Side-chain swaps in a minibinder against a PRC-barrel domain protein

The starting design is a 92-residue helical minibinder that rests its first and fourth helices against a PRC-barrel domain containing protein from unclassified Alphaproteobacteria. All structures here are computed, and every outcome reflects a prediction about the interface, with no affinity measured.

Target sequence: MPSAKLRAATILHAFERAEAELVGKAVVLTDGKAGTVESVSLDELHGLRISIAGHDGKWPVSTIKLVQK

Starting binder: SEEKEEEIEELIEFIFEKLEELMRSLKDEKANRLMRRVKRLRKREGGKEKLKEVFEFLKEAMKKLKKNKRKFRMVKALAIIAIKFLEEIEGQ

The predicted pose of the binder on its target:
């Protein structure tokens, strides 16, 4: 089992990667809603979530798809 | 156990190192106060109780950083990490 420090670093790295890869990108949610990712946050119950500019709410990163050019 | 306490201390130090990294770019009294509290917390004897104090401190730090949204979200992530580990310890 990885150490607590290594597990913590893995979680934080995943958060930082999600920020770098998603903030500013156009995405589509599973319900068809689309927009530009405004921020990424970590939530205790839901893990990594995003906010979308101009929309209320936050969505799990697992439910979005990047709009490829 | 002694091994688990050492693991908790490594986690706490990781959290403090990241927090210090975040605060390095701030040049205000708020950041200075937060870092003085980190210095005091480092000196406390460790284990689960110390991690609980770190979690409470991170919640206070979040409140003081509400206007710096990126730093707020990063400190929130550190707080989530702390509480997840506390729940693992207590759930055993």
């Amino acid at each position: 089992m990885p150490s607590a420090k290594l597990r913590a670093a893995t979680i934080l790295h995943a958060f930082e990667r999600a920020e770098a890869e998603l903030v500013g990108k156009a995405v589509v949610l599973t319900d068809g809603k689309a927009g530009t990712v405004e921020s990424v946050s970590l939530d205790e119950l839901h893990g990594l979530r995003i906010s979308i500019a101009g929309h209320d709410g936050k969505w799990p990163v697992s439910t979005i798809k990047l709009v490829q050019k | 156990s002694e091994e688990k306490e050492e693991e908790i201390e490594e986690l706490i130090e990781f959290i403090f190192e990241k927090l210090e990294e975040l605060m390095r770019s701030l040049k205000d009294e708020k950041a200075n106060r937060l870092m003085r509290r980190v210095k005091r917390l480092r000196k406390r004897e460790g284990g689960k109780e110390k991690l609980k104090e770190v979690f409470e401190f991170l919640k206070e730090a979040m409140k003081k950083l509400k206007k710096n949204k990126r730093k707020f979200r990063m400190v929130k992530a550190l707080a989530i990490i702390a509480i997840k580990f506390l729940e693992e310890i207590e759930g055993q």

The binder's F14, M74, A77, L78 and I81 cover a largely hydrophobic face of the target's helix, made of A8, I11, L12 and F15. Its fourth helix also reaches the target's strand at S39 and L42 and the loop at E44. Swaps always refer to binder residues, and each is made on the working design, meaning the best one so far.

With L78V, predicted binding is essentially unchanged. Valine lies against the target's L12 just as leucine does, so a shorter hydrophobic side chain seems to be enough here. The starting sequence remains the working design.

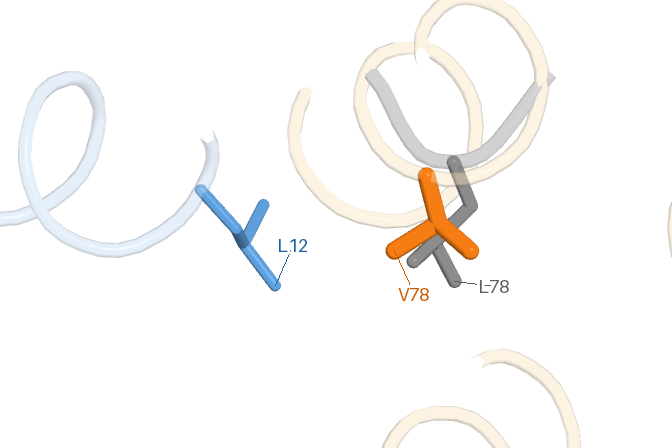
L78V beside the target's L12, with the old side chain gray, the new one orange and target residues blue. The close-ups each come from a single predicted structure, whose polar contacts are dashed; the description keeps to bonds found in a majority of the models.

Combining E10K, A77K and E87Y makes predicted binding weaker. The small A77 fits against the target's F15 and L42, whereas lysine leaves L42 and stretches past L12, F15 and E16 to form a salt bridge with E19. The binder's K10 and Y87 only graze the target. A long, charged side chain may sit badly in the alanine's hydrophobic spot, but the three swaps cannot be separated, and none is kept.

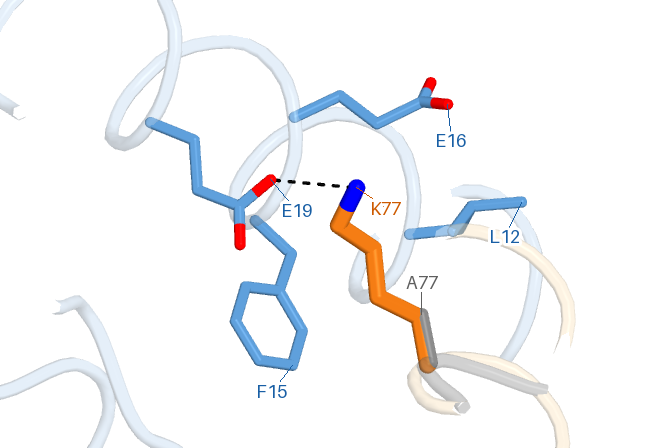
A77K near the target's L12, F15, E16 and E19, with the old binder overlaid on the new pose.

Predicted affinity decreases with E88L. Glutamate forms a salt bridge with the target's R7, which leucine hardly reaches, and the binder's E7 and F85 also lose contact with the target's A4. Leaving the arginine without a close partner is a plausible cost. The swap is dropped.

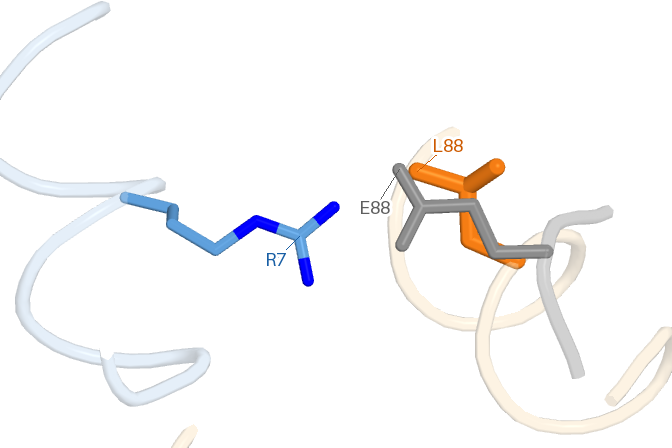
E88L and the target's R7.

F14K, R70I and I81Q together give much weaker predicted binding, and the binder can no longer be placed with confidence. The original F14 covers the target's K5, A8, A9 and L12, and I81 sits among A8, I11 and L12, while R70 only brushes E19. Making two central hydrophobic residues polar is the likely problem, though no single swap is isolated. All three are discarded.

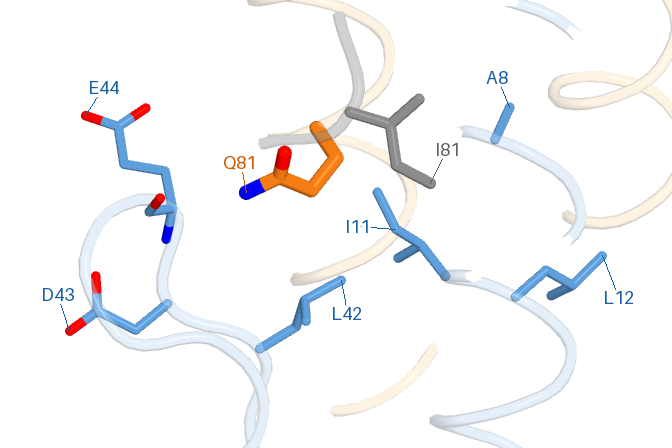
I81Q with the target's A8, I11, L12, L42, D43 and E44.

E88W leaves predicted binding about the same and is not kept. The salt bridge to the target's R7 goes, but tryptophan lies against the arginine instead. Alongside the leucine result, this suggests that R7 needs a real contact, which either an acid or a broad aromatic ring can supply.

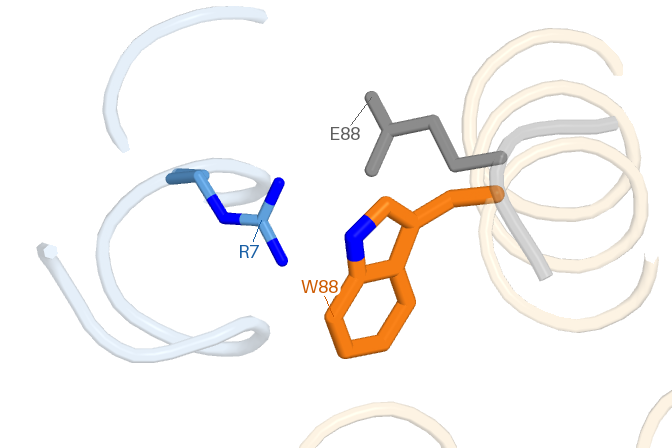
E88W and the target's R7.

I81D on its own sharply reduces predicted binding, leaving no reliable pose. Isoleucine fills the space by the target's A8, I11 and L12. Aspartate there would have to give up water with no opposite charge to compensate, which probably explains the result. The binder keeps I81.

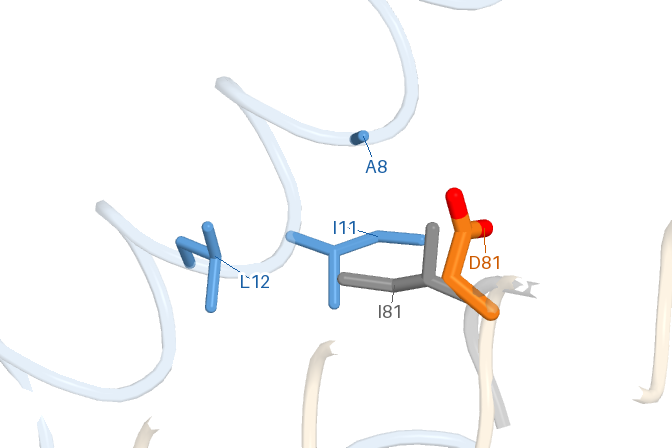
I81D with the target's A8, I11 and L12.

For E7L, K84Y and E87K, predicted binding is reduced. The binder's L7 still touches the target's A4 but cannot make glutamate's hydrogen bond to its backbone. Y84 leans on the target's I11, and K87 replaces a likely repulsion from E44 with a salt bridge. Elsewhere, the binder's L78 comes away from the target's L12. Attractive new contacts evidently do not guarantee a net gain, and the set is dropped with the cause unresolved.

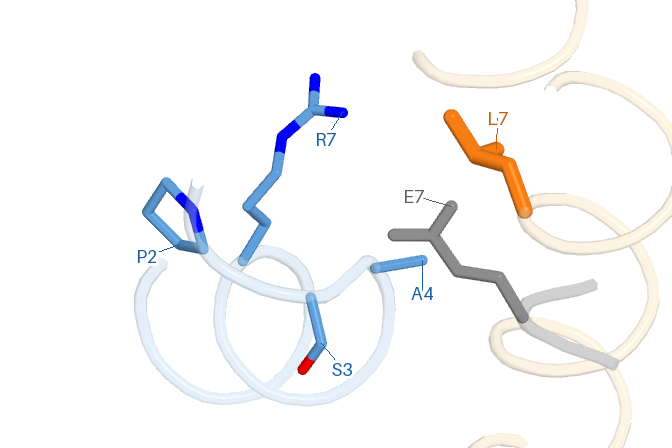
E7L near the target's P2, S3, A4 and R7.

Predicted affinity increases with R73N. Arginine rests on the target's S39, whereas the shorter asparagine settles against F15, V40 and S41 and hydrogen-bonds to the backbone of V40. The binder's K69 takes over the contact with S39. A compact amide is well suited to exposed backbone on a strand, and that is a likely source of the gain. This becomes the working design.

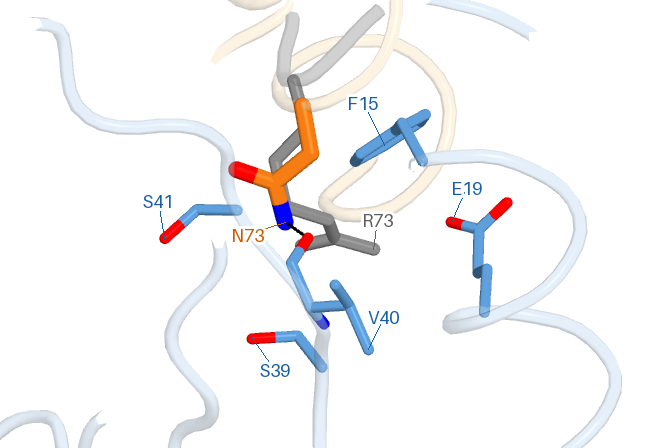
R73N with the target's F15, E19, S39, V40 and S41.

Adding I80W makes predicted binding far weaker. Tryptophan keeps isoleucine's contacts with the target's L42 and E44 and extends to I11, while the binder's K84 loses its own contact with I11. The ring may simply be too bulky for the space between the target's helix and strand, so I80 stays.

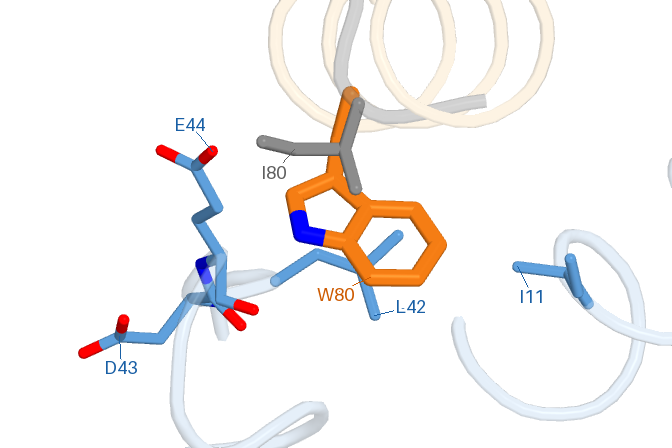
I80W with the target's I11, L42, D43 and E44.

L11H also brings a large drop in predicted affinity. Both leucine and histidine only skim the target's A4 and A8, so direct contacts explain little. The binder does lose its E7 hydrogen bond to the target's A4, along with the contacts of K84 with I11 and F85 with R7. A polar ring may disturb how the binder's helices sit together. It is not carried forward.

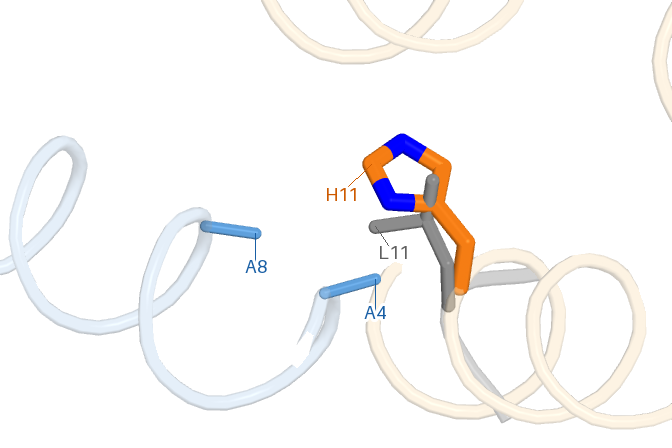
L11H near the target's A4 and A8.

With E87D, predicted binding holds steady. Aspartate is shorter than glutamate but still puts a negative charge near the target's E44, so the mismatch remains. The working design stays as it is.

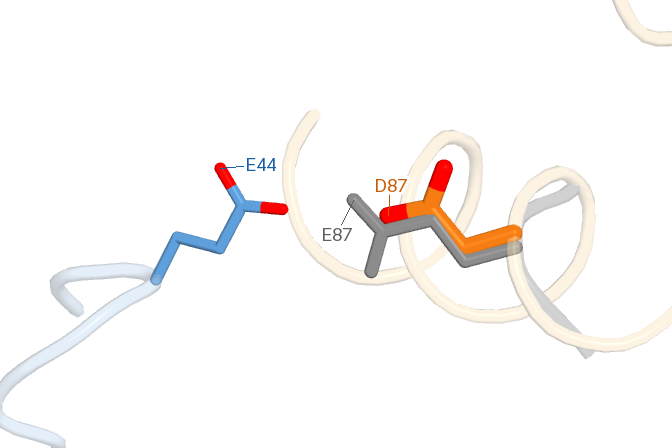
E87D and the target's E44.

E7Q makes no real difference to predicted binding and is not adopted. Glutamine preserves the hydrogen bond to the backbone of the target's A4 and also touches S3. The charge therefore seems dispensable when a polar group remains.

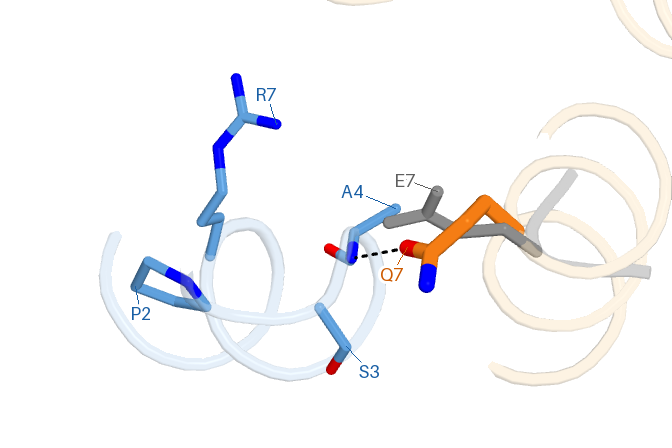
E7Q near the target's P2, S3, A4 and R7.

K69Y, L78M and I83Y together lower predicted affinity. Tyrosine at 69 gives up lysine's contact with the target's S39, and methionine at 78 meets L12 only lightly, although Y83 gains contact with E44. The binder's A77 and K84 also slip from the target's F15 and I11. A looser fit along the fourth helix could be responsible, but it cannot be pinned on one swap. None is retained.

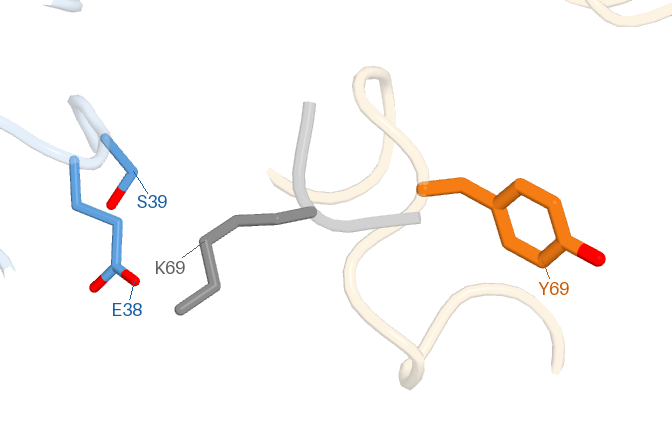
K69Y near the target's E38 and S39.

With I80V, I83K and E87R, predicted binding is improved. The smaller V80 keeps the target's L42 and E44 and adds D43. K83 and R87 both form salt bridges with E44, where previously there was a marginal isoleucine contact and an unfavorable acid. The binder's K76 also pairs with the target's D43. Better charge matching to this acidic loop is a reasonable explanation, perhaps helped by less bulk at 80, though the credit belongs to the set. All three enter the working design.

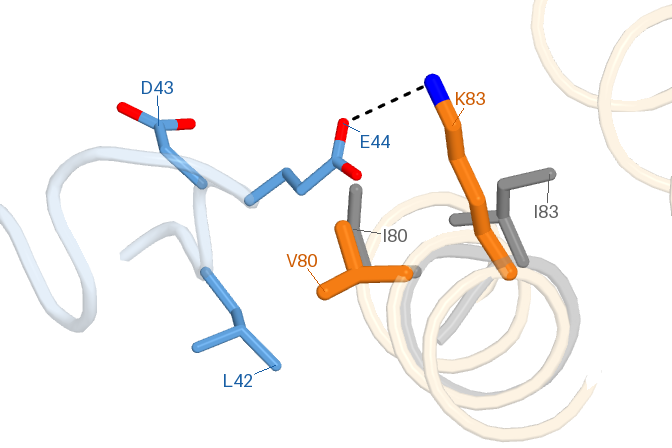
I80V and I83K with the target's L42, D43 and E44.

Predicted binding is unchanged by V38I. This position is in the binder's second helix, and neither side chain makes a lasting contact with the target, so the extra carbon has little to act on. Valine stays.

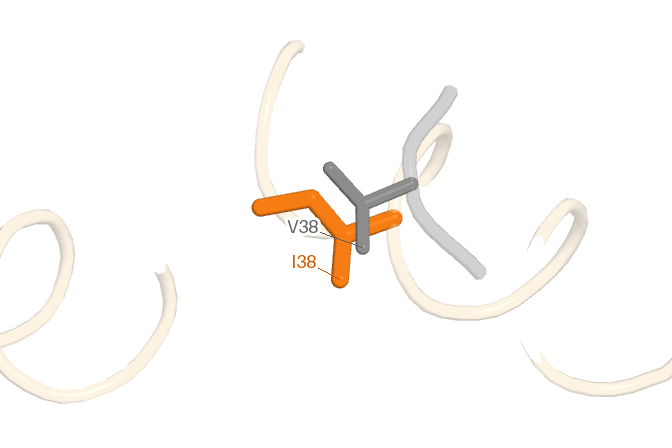
V38I, with no target residue close enough to be drawn.

L11A leaves predicted affinity roughly level and is not kept. Alanine just brushes the target's A4, while the binder's E7 gains a salt bridge to the target's R7 and its E10 hydrogen-bonds to the backbone of A4 and K5. Since shrinking this side chain is tolerated, the histidine penalty probably comes from that ring's shape or polarity more than from losing leucine.

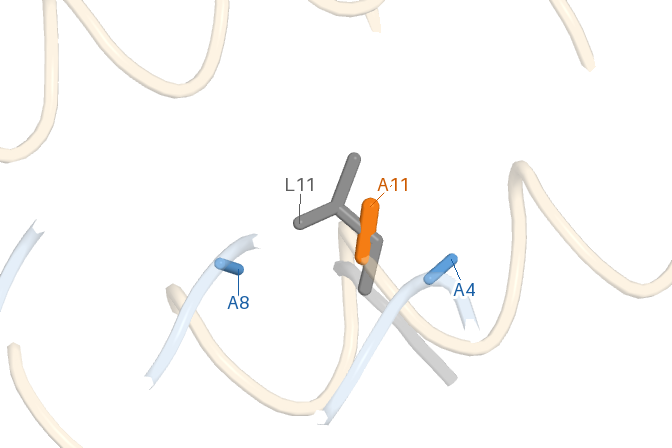
L11A near the target's A4 and A8.

E56R has no appreciable effect on predicted binding. It reverses a charge in the binder's third helix, where neither residue engages the target, and it is left out.

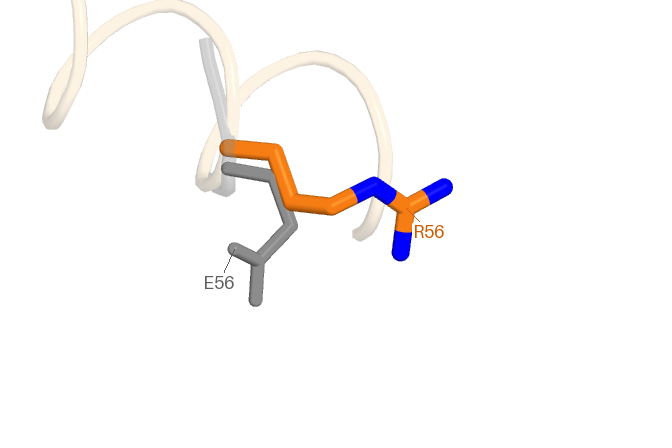
E56R, with no target residue near enough to be shown.

The best design overall carries R73N, I80V, I83K and E87R. Its predicted binding is much stronger than that of the start, and its interface is modelled with confidence.

Final binder: SEEKEEEIEELIEFIFEKLEELMRSLKDEKANRLMRRVKRLRKREGGKEKLKEVFEFLKEAMKKLKKNKRKFNMVKALAVIAKKFLREIEGQ

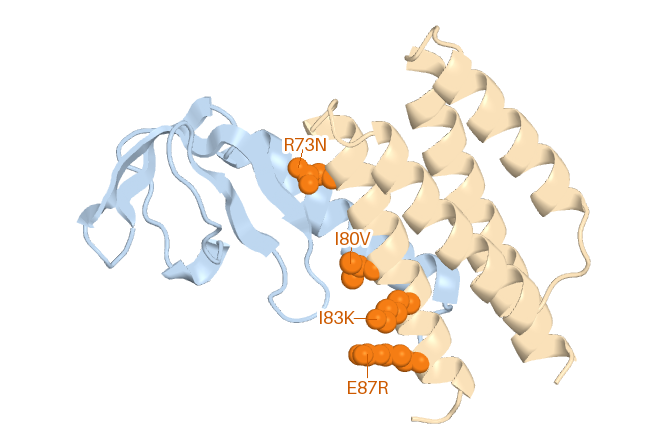
The final complex, with the target pale blue, the binder pale orange and side chains that differ from the start as orange spheres.

The predictions favor a binder that covers the target's A8, I11, L12 and F15 with hydrophobic side chains, here F14, M74, A77, L78 and I81, with the clearest evidence at 81. They favor a short polar residue at binder position 73 that can hydrogen-bond to the backbone of the target's V40, and a modest aliphatic one at 80 against L42. The best design meets the target's acidic E38, D43 and E44 with its own K69, K76, K83 and R87. The target's R7 is served by glutamate or tryptophan at 88, and its A4 by glutamate or glutamine at 7. The things to avoid are an acid at 81, a bulky ring at 80, histidine at 11 and leucine at 88. Polar residues at 14 and lysine at 77 also look risky, though they appear only in combination with other swaps.